# A nanobody against barrier-to-autointegration factor 1: a residue-by-residue notebook

## The target and its site

The target is barrier-to-autointegration factor 1 from the sea slug *Plakobranchus ocellatus*, one of a family of small DNA-binding proteins. The binder is a nanobody, numbered sequentially along the chain shown. Every structure and every binding effect below is computed; none is measured.

Target sequence: MTSRSKKSEDFQNEPIEDKLVSEVPGIGKTLGVKLASADIDKAYKVLAQFLMCDKKDAKFKDWLQKTCKANEEQQRDCFDAMKDWCSQHGL

Starting nanobody: EVQLVESGGGLVQPGGSLRLSCAASGFTSDIFLYAWFRQAPGKEREFVAESFSSTYTNYGASVVGRFTMSRDDSKNTVYLQMNSLRAEDTAVYYCAAVTRRGRNLIKAYWGQGTLVTVSS

The site on the target combines three kinds of surface. Helix residues A48, L51 and M52 form a greasy patch, with Y44 and K45 beside it. The loop P15–D18 carries two acids, E17 and D18. A polar edge runs through D39, Q49, K59, W63 and T67. In the starting model, the nanobody's CDR3 reaches the acidic loop, CDR2 lies along D39, I40 and K45, and F32 in CDR1 rests against Y44, K45 and A48. Each step below is compared with the current lead, which at first is the starting design.

## The greasy patch and the D39 corner

The first step joins S53->W + V98->I. In CDR2, S53 hydrogen-bonds to target D39 and sits against it; in CDR3, V98 lies against A48 and M52. The pair ranks far lower, and the current lead stays. The nanobody is no longer placed reliably, so new contacts cannot be read. Tryptophan's bulk in place of a small polar serine may be the larger disturbance, but the edits are not separated.

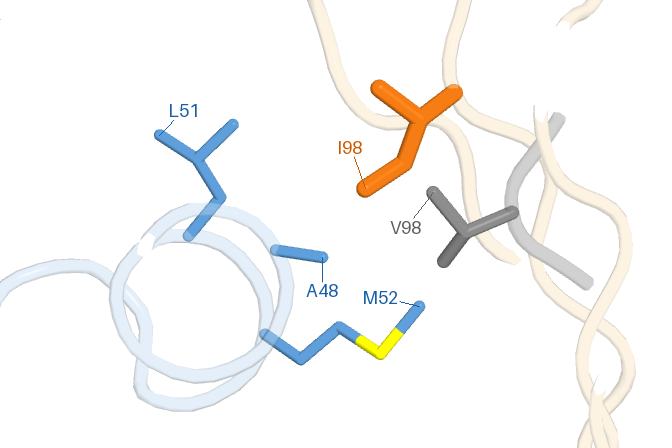
Close-up of V98->I, with the old side chain gray, the new one orange and target residues A48, L51 and M52 blue. In every panel, a dashed line is a polar contact in that particular model; only those that persist from model to model count as bonds in the text.

Next comes L33->I in CDR1, where L33 only grazes target A48 and M52. Predicted affinity hardly moves, and the lead is kept. I33 rests against M52, a modest change that fits swapping one greasy side chain for another of equal size.

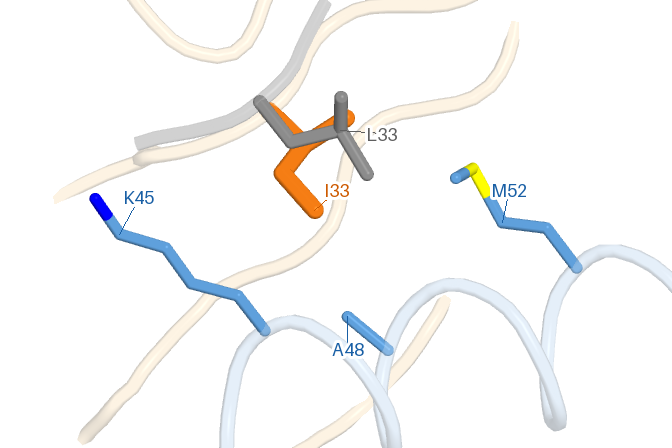
Close-up of L33->I near target residues K45, A48 and M52.

The third step is A35->M + N104->F + I106->F. A35 lightly touches target M52, N104 hydrogen-bonds to the backbone of I16, and I106 sits on Y44. The trio is predicted to bind far more weakly and is dropped. Its pose is too uncertain to give new contacts. All three side chains grow, and N104 also loses its polar group; either could contribute, and nothing here isolates one.

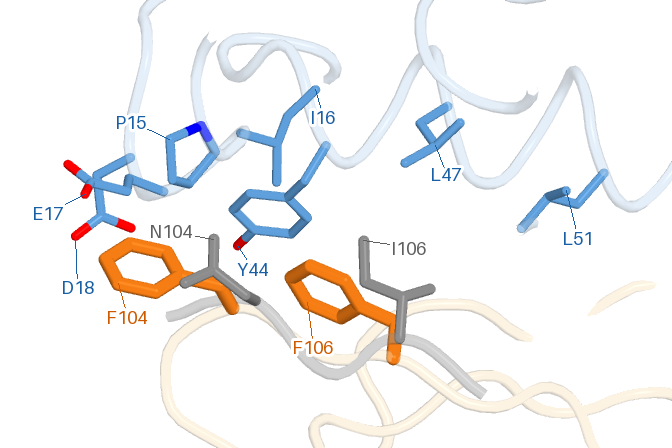
Close-up of N104->F and I106->F, laid onto the earlier design's pose, with target residues P15, I16, E17, D18, Y44, L47 and L51.

Y56->A trims a CDR2 tyrosine that lies against target A38. The modelled interaction is about as strong as before, so the lead does not change. A56 now touches D39, while the nanobody's F47 gains contact with W63. The large ring seems to add little at this spot.

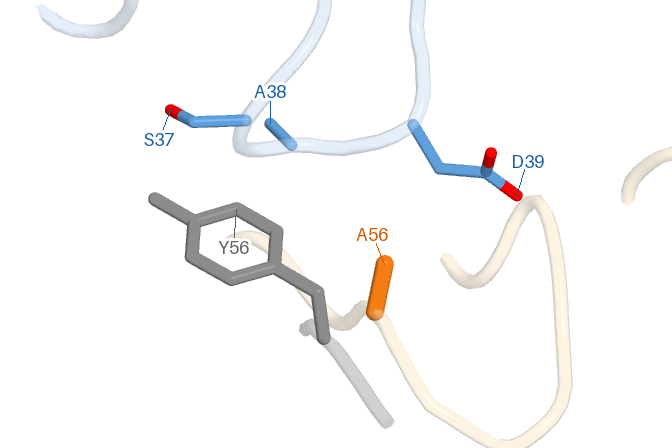
Close-up of Y56->A beside target residues S37, A38 and D39.

L33->P returns to the CDR1 position that grazes A48 and M52. It ranks level with the lead, which stays. P33 sits against both residues and F52 gains Q49, but F32 loses Y44 and A48, and E44 loses its salt bridge with target K59. These gains and losses may roughly cancel.

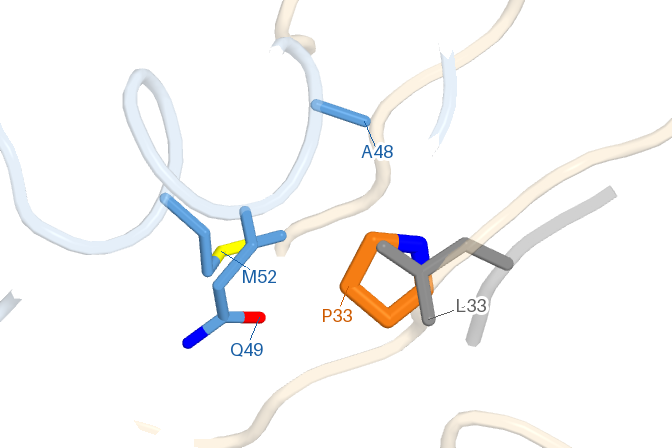
Close-up of L33->P with target residues A48, Q49 and M52.

## The acidic loop and the surfaces around it

R103->V changes a CDR3 arginine that touches target E17 in three ways: a hydrogen bond between the two backbones, side-chain contact and a salt bridge. Predicted affinity stays about the same, and the edit is not carried forward. V103 keeps the backbone bond and the contact but, being uncharged, loses the salt bridge. That charge pair appears to contribute little in the model.

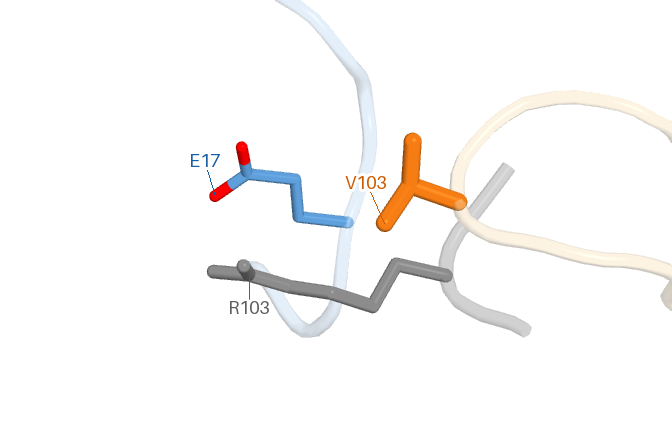
Close-up of R103->V next to target residue E17.

The next step is E50->I + V98->F. E50 in CDR2 hydrogen-bonds to target W63, and V98 again covers A48 and M52. The double edit ranks far lower, and the lead remains. No dependable pose comes back. Isoleucine cannot replace the hydrogen bond and phenylalanine is much bulkier than valine, so both changes are suspects.

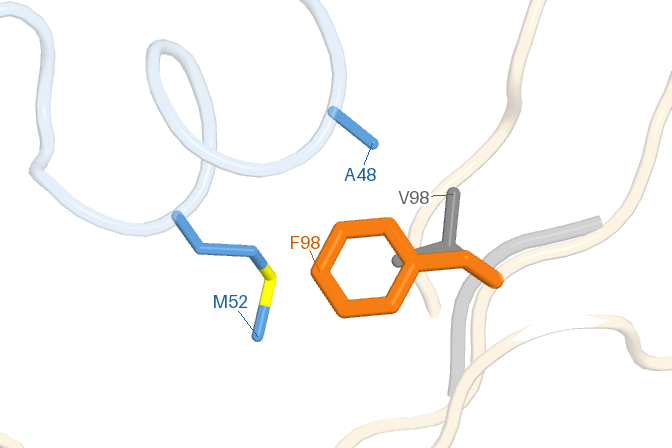
Close-up of V98->F, laid onto the earlier design's pose, with target residues A48 and M52.

L33->F + Y56->K + A96->S changes one residue in each CDR: L33 grazing A48 and M52, Y56 against A38, and A96 against M52. Together they leave the predicted binding nearly unchanged, and none is kept. F33 and S96 both sit against M52, and K56 touches A38 and D39, a sensible partner for a positive charge. A108 gains L51. Against this, R45 loses a backbone hydrogen bond to K59, E50 loses W63 and V98 loses M52, so the balance is mixed.

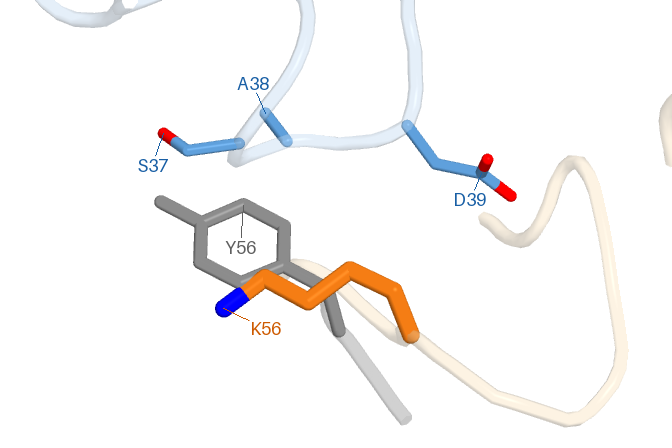
Close-up of Y56->K with target residues S37, A38 and D39.

Now F32->Y + L33->W + R103->Y are tried together. F32 rests on target Y44, K45 and A48, L33 grazes A48 and M52, and R103 holds E17 as described above. The combination is predicted to impair binding severely, and the lead stands. The pose is not trustworthy enough to show new contacts. The added hydroxyl at 32 and the greater bulk at 33 are possible causes, but the step cannot tell them apart.

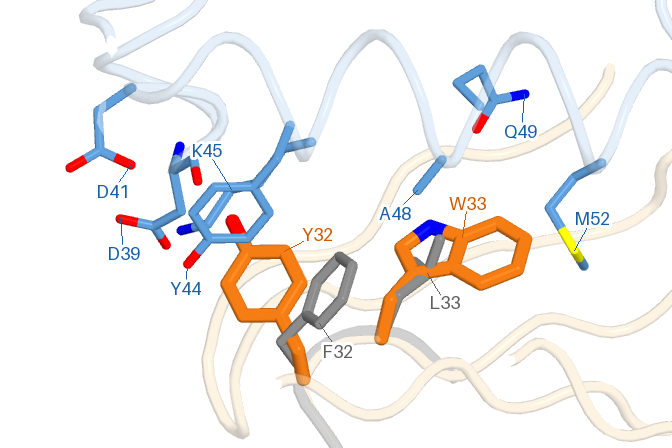
Close-up of F32->Y and L33->W, laid onto the earlier design's pose, with target residues D39, D41, Y44, K45, A48, Q49 and M52.

G102->S alters a CDR3 residue that has no lasting contact with the target. Predicted affinity rises plainly, and S102 joins the current lead. Yet S102 makes no lasting contact either, and the model loses both the E44 salt bridge and the R45 backbone hydrogen bond to target K59. The contacts do not explain the gain.

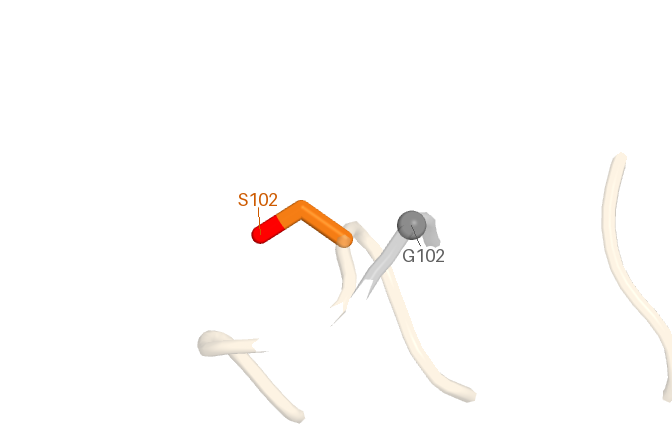
Close-up of G102->S, with no target residue close enough to be drawn.

R100->M tests the CDR3 arginine that hydrogen-bonds to the backbone of target E17, forms a salt bridge with D18 and lies against Y44. The modelled interaction gets far weaker, so R100 is retained. M100 still touches Y44 but loses both polar links. R103 also loses its backbone bond to E17 and its salt bridge with D18, and I106 loses A48. An uncharged side chain probably cannot satisfy this acidic loop.

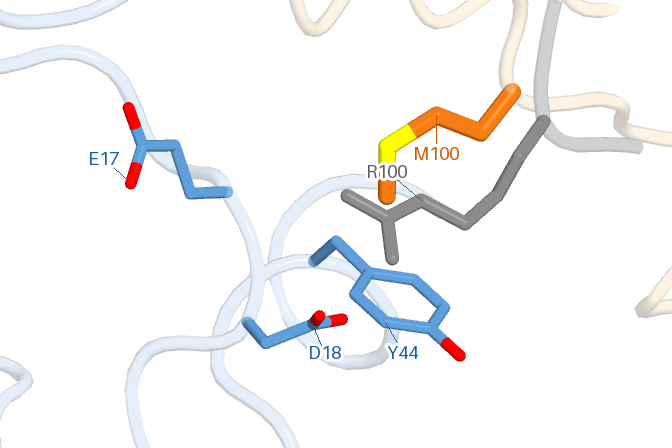
Close-up of R100->M with target residues E17, D18 and Y44.

## The CDR2 edge and the arginine at 100

Three CDR2 edits come next: E50->R + F52->L + S53->R. E50 hydrogen-bonds to target W63, F52 lies on I40 and K45, and S53 both touches and hydrogen-bonds to D39. The trio ranks far lower and is discarded. Its pose is unreliable. Reversing the charge at 50 and losing the aromatic ring at 52 are both plausible causes, though neither is tested alone.

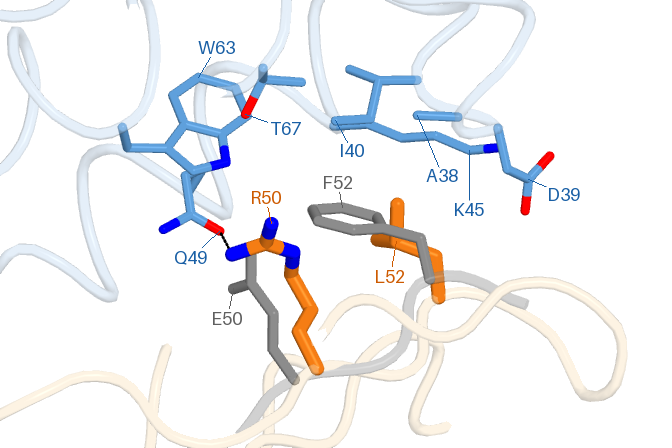
Close-up of E50->R and F52->L with target residues A38, D39, I40, K45, Q49, W63 and T67.

F52->Y + N58->Q works along the same edge. F52 covers target I40 and K45, while N58 only brushes W63. The pair is predicted to bind more tightly, a plain improvement, and both edits enter the current lead. Y52 keeps the contacts with I40 and K45 and adds hydrogen bonds to the backbone of K45 and to Q49; Q58 hydrogen-bonds to T67. Elsewhere, E44 regains K59, A96 gains M52 and V98 gains A48, while N104 loses a hydrogen bond to the backbone of E17. Extra polar contact is a likely reason, but the two edits' shares are unknown.

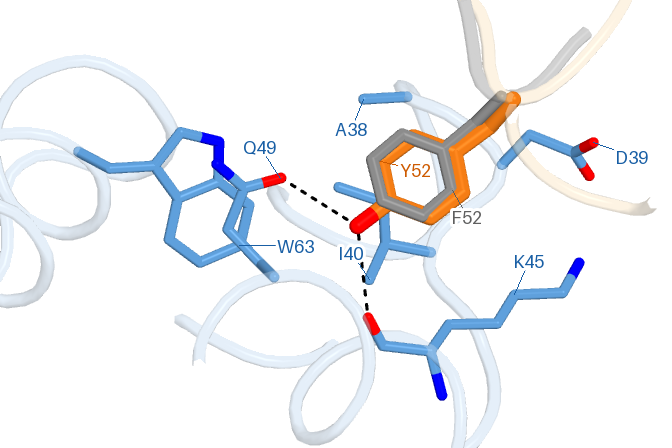
Close-up of F52->Y with target residues A38, D39, I40, K45, Q49 and W63.

R100->D puts an acid where the arginine meets target E17, D18 and Y44. Predicted affinity falls sharply, and R100 stays. D100 holds no lasting contact. L33 and A35 gain M52 and Y56 gains D39, but F32 loses K45, F37 loses M52 and E44 loses K59. A negative charge facing two acids is expected to be repelled.

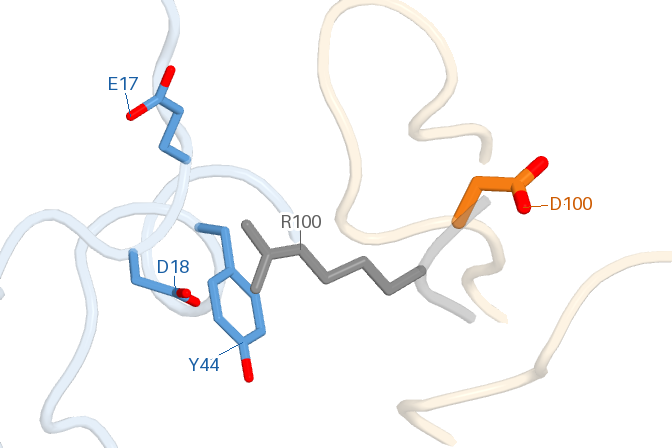
Close-up of R100->D with target residues E17, D18 and Y44.

## Outlying loop positions and CDR1

D30->S + S54->A + K107->S touches three residues that have no lasting contact with the target. The triple ranks about level, and the lead is unchanged. The new side chains make no lasting contact either, which fits the small effect.

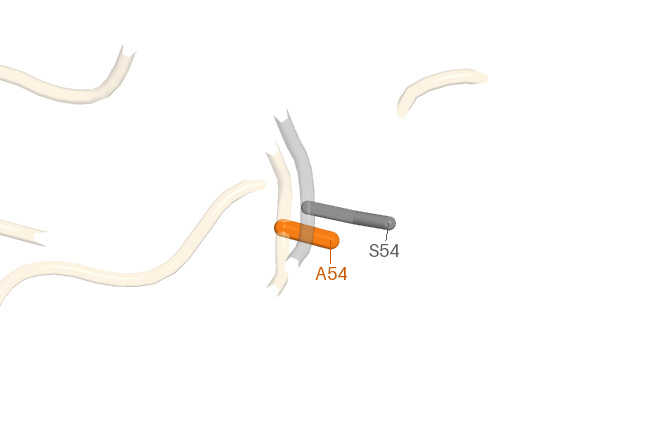
Close-up of S54->A, with no target residue close enough to be drawn.

L33->F + R101->I + K107->S follows. L33 grazes target A48, Q49 and M52; R101 and K107 have no lasting contact. Together they are predicted to improve binding plainly, and all three are carried forward. F33 sits against M52, while I101 and S107 remain without contacts. S53 gains a hydrogen bond to D39, but V98 loses M52 and R103 loses its side-chain contact with E17. The broad, greasy ring at 33 may help, yet no edit can be credited alone.

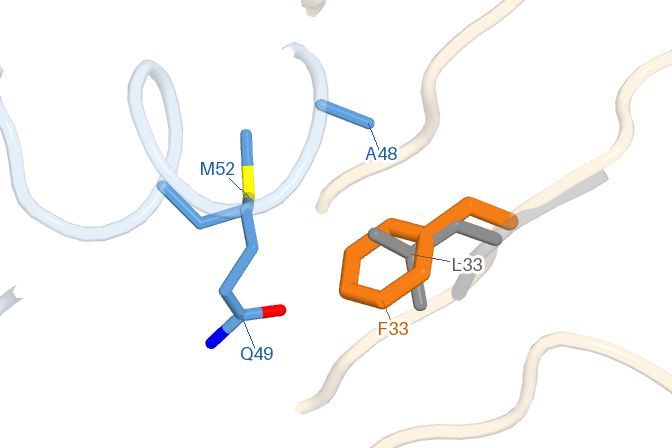
Close-up of L33->F with target residues A48, Q49 and M52.

F32->W + T55->V + A108->G starts from F32 on target Y44, K45 and A48, T55 brushing D39, and A108 brushing L51 and M52. The set ranks far lower, and the lead is kept. W32 still touches the same three residues, V55 still brushes D39, and N104 gains a hydrogen bond to the backbone of E17; only G108 loses its light touch. The contacts do not account for so large a drop.

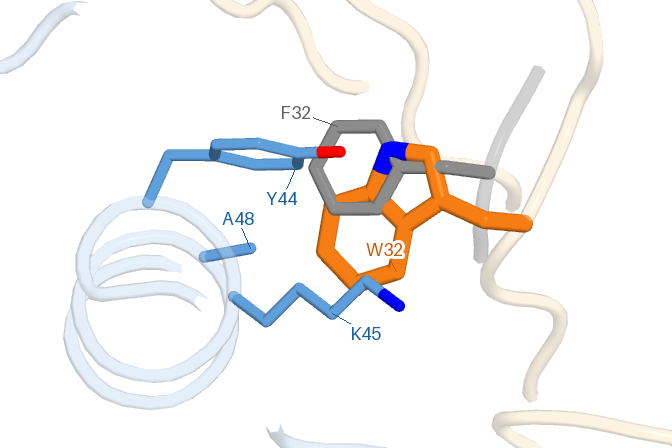
Close-up of F32->W with target residues Y44, K45 and A48.

## The final interface

The current lead is now the overall best, predicted to bind far more tightly than the starting design. It carries L33->F, F52->Y, N58->Q, R101->I, G102->S and K107->S.

Final nanobody: EVQLVESGGGLVQPGGSLRLSCAASGFTSDIFFYAWFRQAPGKEREFVAESYSSTYTQYGASVVGRFTMSRDDSKNTVYLQMNSLRAEDTAVYYCAAVTRISRNLISAYWGQGTLVTVSS

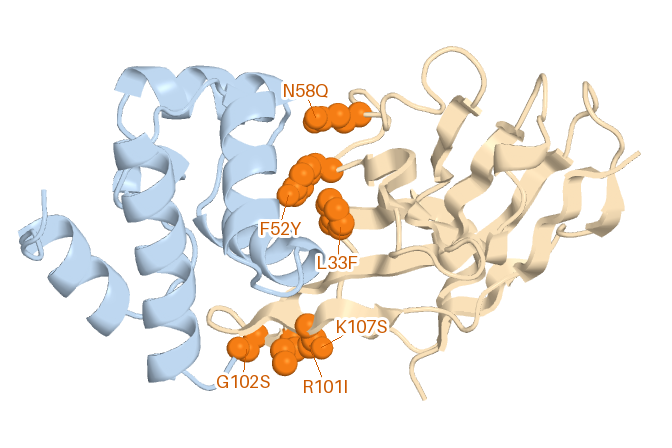
The whole final complex, target pale blue and binder pale orange, with the side chains that differ from the start as orange spheres.

## What this target wants from a binder

The clearest lesson concerns the target's acidic loop. The predictions favor a long, positive side chain at nanobody position 100, able to reach E17 and D18 while lying against Y44. Neutral methionine and negative aspartate each fail there as single edits. At 103, the backbone link to E17 is kept when valine replaces arginine at little predicted cost, so the charge looks less important.

Over the greasy patch, the predictions favor side chains that fit rather than simply larger ones. Position 33 accepts leucine, isoleucine, proline or phenylalanine, and phenylalanine is in the best design; tryptophan appears only in a losing combination. F32 covers Y44, K45 and A48, and both sets that replace it rank far lower. V98 is likewise best left as valine on present evidence, though its replacements were never tested alone.

Along the CDR2 edge, the favored pattern is an aromatic residue with a polar group at 52, a small polar serine at 53 facing D39, and glutamine at 58 near T67. Keeping E50 also looks prudent. Support for these choices comes from combined edits, so it remains tentative. Position 56 is forgiving: alanine alone costs little.

What to avoid, by these predictions, is losing the positive charge at 100, and crowding several contact positions with bulk at once. Residues away from the target deserve attention too, since G102->S improves the prediction without touching it, for reasons the contacts do not reveal.